# Substitutions in a nanobody designed against a universal stress protein

The target was a universal stress protein from Microbacteriaceae, or possibly one domain of it. The binder was a 126-residue nanobody (VHH), numbered sequentially along its chain rather than by an antibody scheme.

Target sequence: MTGSIVVGYTATDAGADALALGARLARSIDAHLDLVIVLPPEGTRSAAVVPPERAFEAHVRAQAEEWLRAAVAQVPTDVRCLGHVRFNESFAEGIIAAGEEFDARLIVVGAGNGSTLGRHRLGSVASELVHSSPIPVALAPAGSHRDTEAGVPIPRVT

Starting nanobody: QVQLVESGGGLVQAGGSLRLSCAVSGRISNNFAMGWFRQAPGKEREFVAGINWYDGKTYVADSAKGRFTISRDNAKNSVYLQMDSLKPEDTALYYCAAGVYLEGEIQTKPSDYDYWGQGTQVTVSS

Backbone model:
Amino acid sequence: MTGSIVVGYTATDAGADALALGARLARSIDAHLDLVIVLPPEGTRSAAVVPPERAFEAHVRAQAEEWLRAAVAQVPTDVRCLGHVRFNESFAEGIIAAGEEFDARLIVVGAGNGSTLGRHRLGSVASELVHSSPIPVALAPAGSHRDTEAGVPIPRVT
Amino acid sequence: QVQLVESGGGLVQAGGSLRLSCAVSGRISNNFAMGWFRQAPGKEREFVAGINWYDGKTYVADSAKGRFTISRDNAKNSVYLQMDSLKPEDTALYYCAAGVYLEGEIQTKPSDYDYWGQGTQVTVSS
């Protein structure tokens, strides 16, 4: 195994685009794939979290874990892959931190919507990563998970 | 498309040993955890032991600690349960299971597993 590719994952079309690209690249260079969902930090004050807030945070984390489980299951079996939950105020900063933690060679995220006024534009997460990441960043084009090949699953809608 | 086939069950005297095997056919990802569960008549299916395919880490239920060992053979795409010091209480239908593993998870619930074998009977006579 020759290093990590980190995918900044969300259960959205952009996340599916990133997953499809990340899996293809990992297979091509025999890298392993680390799928990362970034959540806001648990509680505003962990020692003072009341029961309803703790239950809500546990529910959000459980939902993220279910999304990761589904995503990992869709990665081709010849690609070594693991799903991770991390916490950060900023999704982009969380992905960069994960990239550093895993000594990643590449970060992959979705590019966001494909146009405004007929022109292409980056989403806010992709824009922040391009400006701030010390690790190379690849942007998966919007809709690309559907254009590549049959067999890359589309994220569940519910 | 993952199929699991258990073997190695049978009748054994209390204090004896058995080795169960689970042959995995189809596409098994190194992202899976594999587990052994058992179900005695009239009881719910209970976790016995598990192994993460990703890193090889193992977990054994308290009722089996010190007596049962789970292992894998990557070349044969198989998982084993070595059962020593068997007791009549170990009599059950033993199932092999597989499910997706996430970092740091210990998968002890049947709902954590997506694929199941048909089971192999273990009967321990006193």

The target site comprised a helical stretch (E65, L68, R69, V72, A73 and Q74), the loop following it (V75 to R80) and a strand (C81 to H84, and R86). M1 and the helical residue E101 also lay at the site.

All structures and binding effects described here were computed, and none was measured experimentally. Each trial altered the best design so far, termed the reference, and was compared with it. The first reference was the starting nanobody, which could not be placed reliably on the target.

## Trial 1: Y54->S

Binder Y54, in CDR2, had no assignable contacts because the reference's position was uncertain. Y54->S probably impaired binding, according to the prediction, and was not kept. The variant's position was also unresolved. Serine retains a hydroxyl but lacks the aromatic ring, so a loss of packing surface was a possible cause.

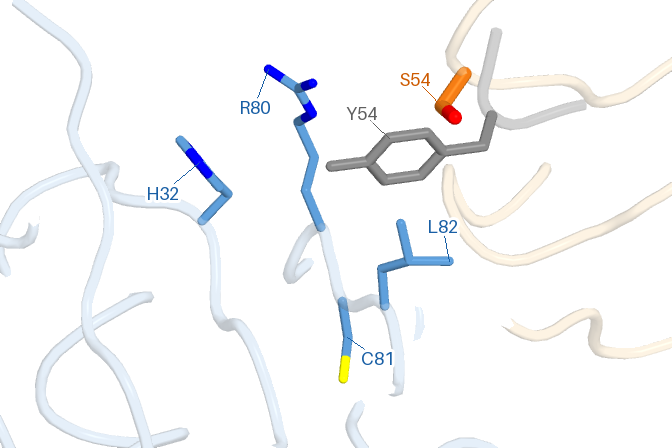
Y54->S is shown near target H32, R80, C81 and L82, with the old side chain gray, the new one orange and target residues blue. Dashes in these pictures mark polar contacts in a single prediction; the description keeps to bonds found in a majority of the models.

## Trial 2: S29->Y/Y54->D/L102->A

These substitutions enlarged binder S29 in CDR1, put a negative charge at Y54 and shortened L102 in CDR3. None of the old residues had known partners. The variant was predicted to bind the target worse and was dropped. It had no dependable placement, and the effects of the three changes could not be separated.

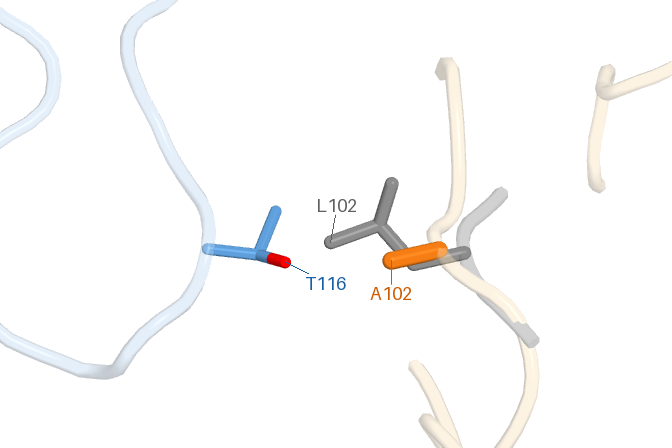
L102->A is shown with target T116, the earlier binder being superposed on the new pose.

## Trial 3: L102->N

Binder L102, whose contacts were undefined, was exchanged for a polar residue of similar size. Predicted binding was weaker than that of the reference, which was retained. The binding mode remained uncertain, but the result suggested that this position suited a nonpolar side chain better than an amide, which is costly to bury without hydrogen-bond partners.

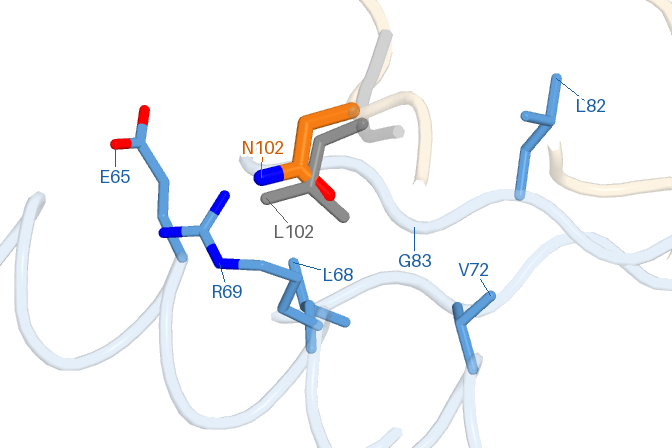
L102->N is shown with target E65, L68, R69, V72, L82 and G83.

## Trial 4: Y54->F

This substitution removed only the hydroxyl of binder Y54, which still lacked assigned contacts. With Y54->F, computed binding came out about equal to the reference, and tyrosine was kept. The variant could, however, be positioned, with F54 resting against target H32, C81 and L82. Together with the serine result, this suggested that the ring mattered more than the hydroxyl.

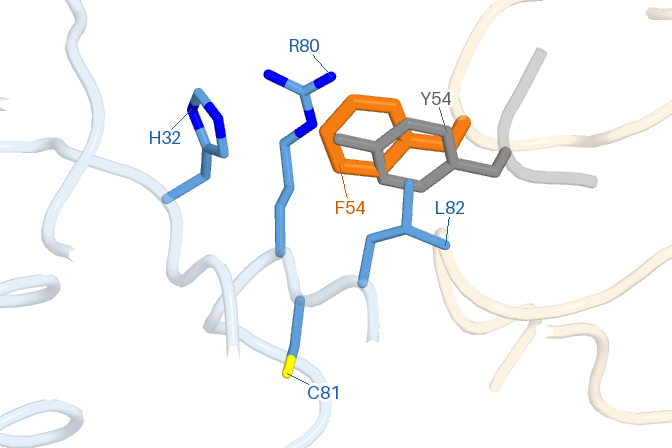
Y54->F is shown with target H32, R80, C81 and L82.

## Trial 5: S29->T/N30->L/L102->F

Binder S29 gained a methyl group, its CDR1 neighbor N30 became nonpolar, and L102 became aromatic. No contacts had been established for any of them. The expected effect on affinity was detrimental, and the set was discarded. The variant could not be docked with confidence, so contacts offered no explanation.

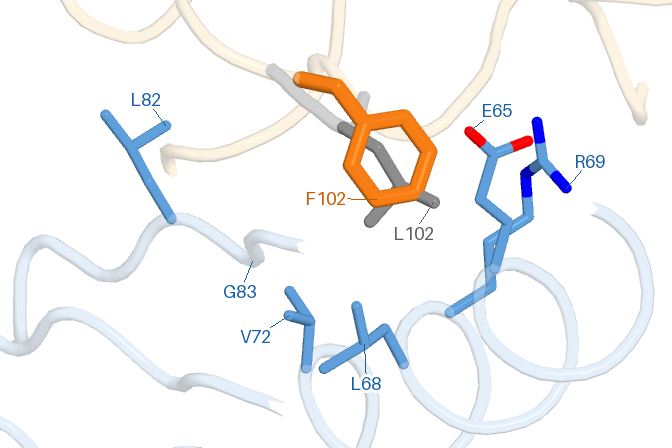
L102->F is shown with target E65, L68, R69, V72, L82 and G83.

## Trial 6: S29->D

A negative charge was introduced at binder S29, which had no identified partner. In terms of predicted binding, S29->D was a step backward, and the starting nanobody remained the reference. Neither design had a trustworthy orientation, and the cause was unclear.

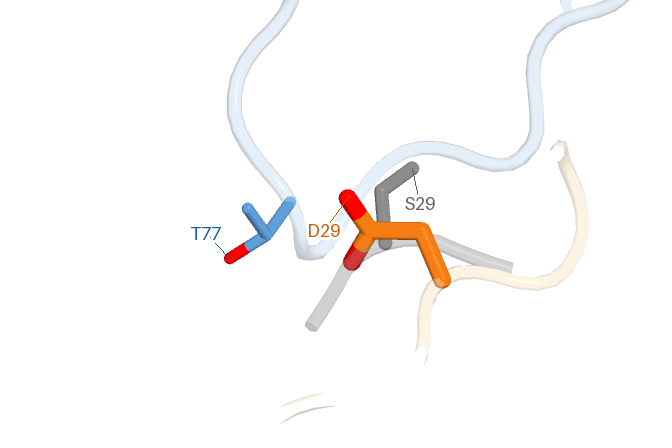
S29->D is shown beside target T77.

## Trial 7: N30->I/N52->Y/V100->I

One residue changed in each CDR, and none of the three had defined contacts beforehand. N30->I/N52->Y/V100->I probably improved binding, by a large predicted margin, and the variant became the reference.

The nanobody now had a well-defined position. Binder I30 lay against target D78, V79 and R80, and its backbone hydrogen-bonded to that of T77. Binder I100 rested on R69, V72 and A73 of the target helix, while Y52 made no persistent target contact. The isoleucines plausibly supplied nonpolar surface against the loop and helix, including the aliphatic portions of the arginines, but no substitution could be credited individually.

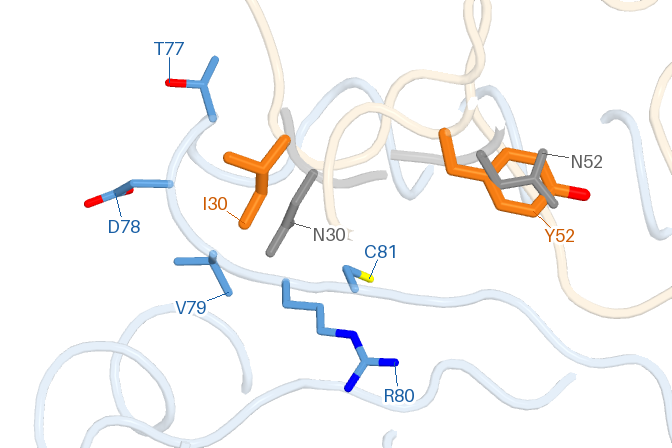
N30->I and N52->Y are shown with target T77, D78, V79, R80 and C81.

## Trial 8: S29->G/Y54->N/Y101->R

In the reference, binder S29 contacted target T77, Y54 lay against R80, and Y101 in CDR3 rested on L82. The variant was dropped, with worse predicted binding.

G29 and N54 only grazed their former partners, although R101 still contacted L82. Reduced packing may have been responsible, consistent with the earlier results for nonaromatic residues at position 54. A new positive charge near target R80 could also have contributed.

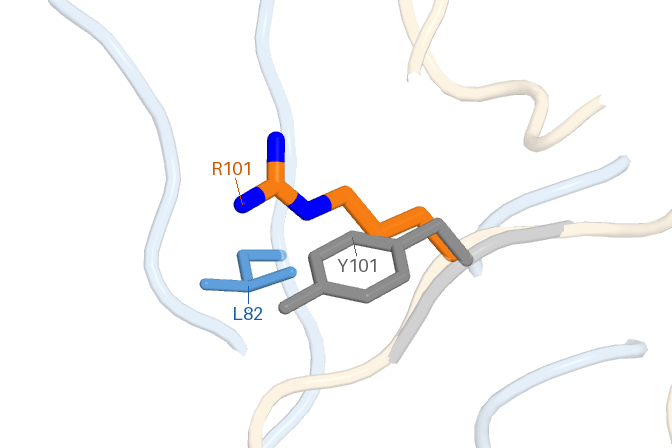
Y101->R is shown beside target L82.

## Trial 9: L102->W

Binder L102 sat between the target's helix and strand, touching E65, L68, R69 and G83. Modelled binding of the tryptophan variant was on par with that of the reference, and leucine was retained.

W102 touched the same residues, but binder I100 lost contact with target R69, and binder E103 lost its hydrogen bond and packing with target H84. The site apparently accommodated a larger nonpolar group, with any benefit perhaps offset by disturbance of its neighbors.

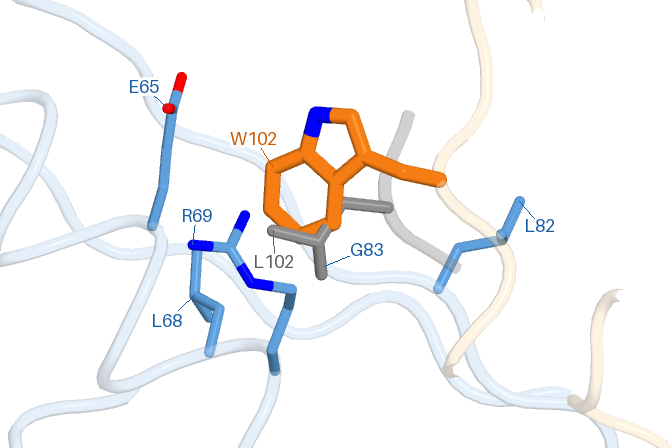
L102->W is shown with target E65, L68, R69, L82 and G83.

## Trial 10: Y113->F

Binder Y113, in CDR3, had no lasting contact with the target. With its hydroxyl removed, predicted binding came out stronger, and this variant became the reference.

F113 made no lasting contact either, and the adjacent binder D112 lost its salt bridge to target R69. The contacts therefore did not explain the gain. An indirect effect on the shape of CDR3 was possible.

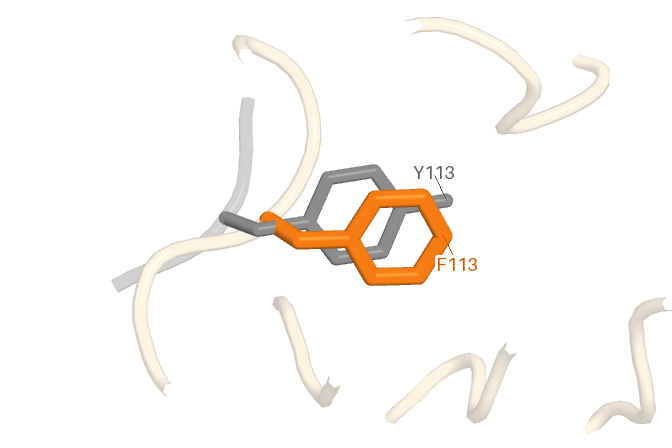
Y113->F is shown with no target residue close enough to be drawn.

## Trial 11: R27->H/L102->G/E105->L

Binder R27, in CDR1, hydrogen-bonded to the backbone of target A73 and V75 and lay against T77. L102 occupied its site between helix and strand. Binder E105, in CDR3, formed a salt bridge with target R69 while lying near the like-charged E65. The expected effect on affinity was strongly detrimental, and the set was rejected.

H27 only brushed T77, G102 only brushed L82, and L105 had no stable partner. Binder E103 also lost its backbone hydrogen bond to target G83. Removing the leucine's packing and the salt bridge probably outweighed any relief of charge repulsion, although the individual contributions were unknown.

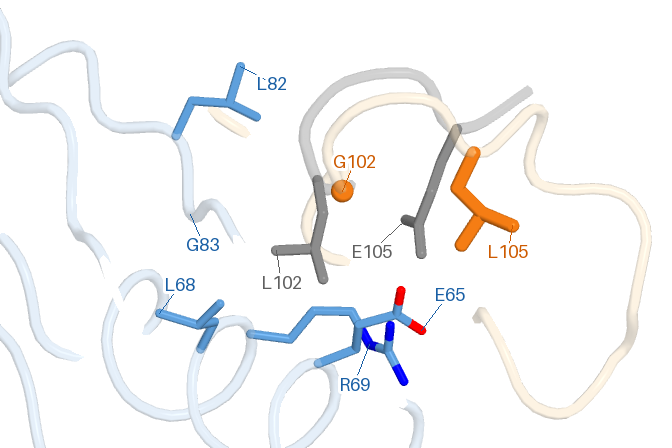
L102->G and E105->L are shown with target E65, L68, R69, L82 and G83.

## Trial 12: I28->L/I30->M/E103->W

In CDR1, binder I28 had only marginal contact with target T77, whereas I30 lay along the loop from T77 to R80. Binder E103 contacted target L82 and H84, paired its backbone with G83, hydrogen-bonded to H84 and formed a salt bridge with R86. It also lay near the like-charged target E101. In terms of predicted binding, the variant was a large step backward and was not kept.

The nanobody could no longer be placed reliably. Tryptophan cannot reproduce the carboxylate's salt bridge, and methionine is more flexible than isoleucine and unbranched. Either change, or that at position 28, could have unsettled the interface.

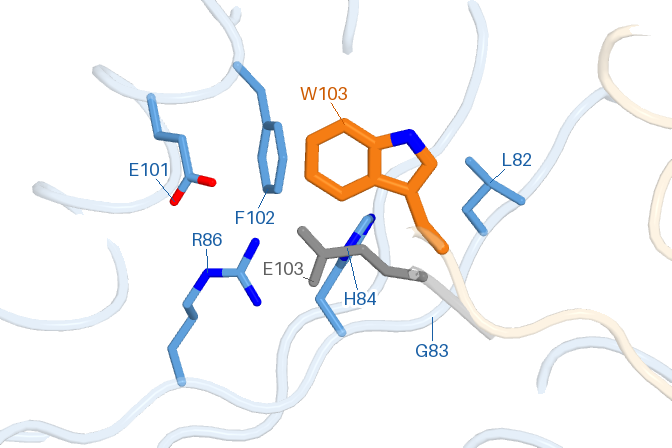
E103->W is shown with target L82, G83, H84, R86, E101 and F102.

## Trial 13: S29->D

This substitution recurred in the current reference, where binder S29 made only slight contact with target T77. S29->D probably made no difference to predicted binding, and serine was kept.

D29 lay more fully against T77, while binder R27 lost that contact and its hydrogen bonds to A73 and V75. These changes may have cancelled, or the R27 contacts may have contributed little. The contrast with trial 6 suggested that the substitution's effect depended on the surrounding sequence.

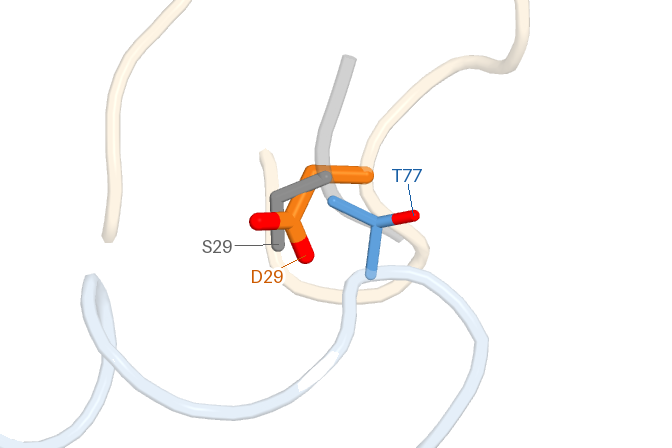
S29->D is shown next to target T77.

## Trial 14: I30->S

Binder I30 covered target D78, V79 and R80 and shared a backbone hydrogen bond with T77. The I30->S variant was predicted to bind far worse and was dropped.

S30 touched R80 and hydrogen-bonded to the backbone of target C81, but the T77 bond was gone. Binder N31 exchanged its hydrogen bond to the target's V79 backbone for one to V72. Binder Y54 gained a backbone hydrogen bond to R80 and contact with C81, while R27 lost its bonds to A73 and V75. This single substitution implicated I30 directly: its nonpolar bulk probably held CDR1 in register with the target loop, and the new polar contacts did not compensate.

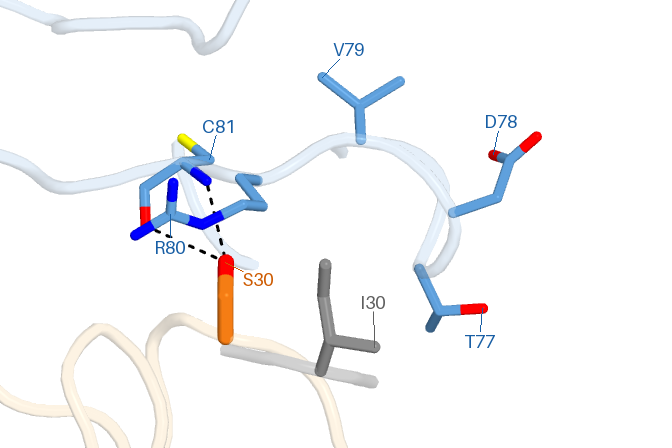
I30->S is shown with target T77, D78, V79, R80 and C81.

## Trial 15: Q107->L

Binder Q107, in CDR3, had no consistent target contact. Computed binding of the Q107->L variant was stronger than that of the reference, which it replaced. L107 also made no consistent contact, so the interface did not account for the result. Leucine may have stabilized CDR3 within the nanobody.

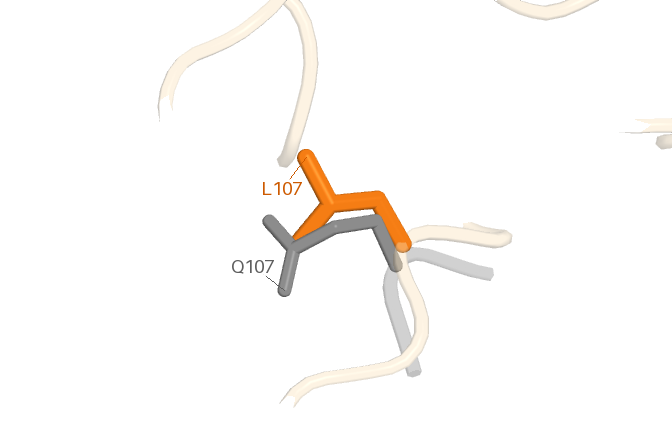
Q107->L is shown with no target residue near enough to appear.

## The final design

The best design carried N30->I/N52->Y/V100->I/Q107->L/Y113->F. Its interface was modelled with confidence, and its predicted binding was far better than that of the starting nanobody.

Final nanobody: QVQLVESGGGLVQAGGSLRLSCAVSGRISINFAMGWFRQAPGKEREFVAGIYWYDGKTYVADSAKGRFTISRDNAKNSVYLQMDSLKPEDTALYYCAAGIYLEGEILTKPSDFDYWGQGTQVTVSS

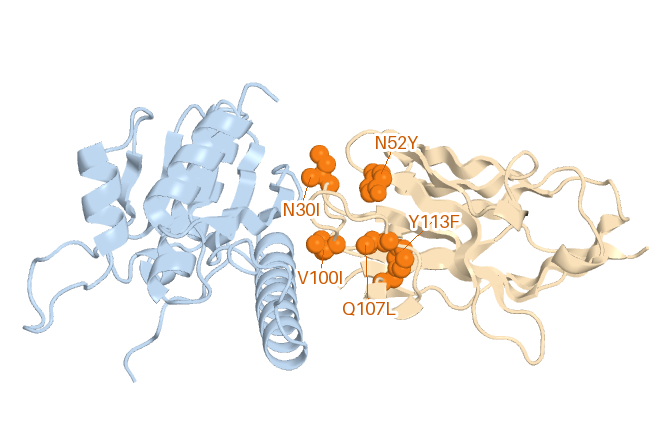
The final complex is shown with the target pale blue, the binder pale orange and side chains differing from the start as orange spheres.

## What the predictions favored

At the target loop, the predictions favored isoleucine at binder position 30, which in the final design touched D78 and paired its backbone with T77. The amide of binder N31, never varied, sat beside it, and this residue hydrogen-bonded to target R80 and the backbone of V79 and C81. Aromatic residues appeared suitable at binder 54, against R80, and at 101, where tyrosine hydrogen-bonded to R80 and covered L82. Binder R27 reached target A73 and T77, although its contacts seemed replaceable.

At the helix and strand, the models favored nonpolar side chains: binder I100 over target R69, V72 and A73, and L102 against E65, L68, R69 and G83. Tryptophan was tolerated at 102 without gain. Binder E103 and E105 paired with target R86 and R69, respectively, despite nearby acidic residues, and E103 also hydrogen-bonded to G83 and H84. Away from the interface, L107 and F113 improved predicted binding for reasons that remained unexplained.

The predictions argued against serine at binder positions 30 and 54 and asparagine at 102. Less certainly, because these changes came only in combinations, they also disfavored shrinking L102, placing arginine at 101 and replacing either E103 or E105 with a nonpolar residue.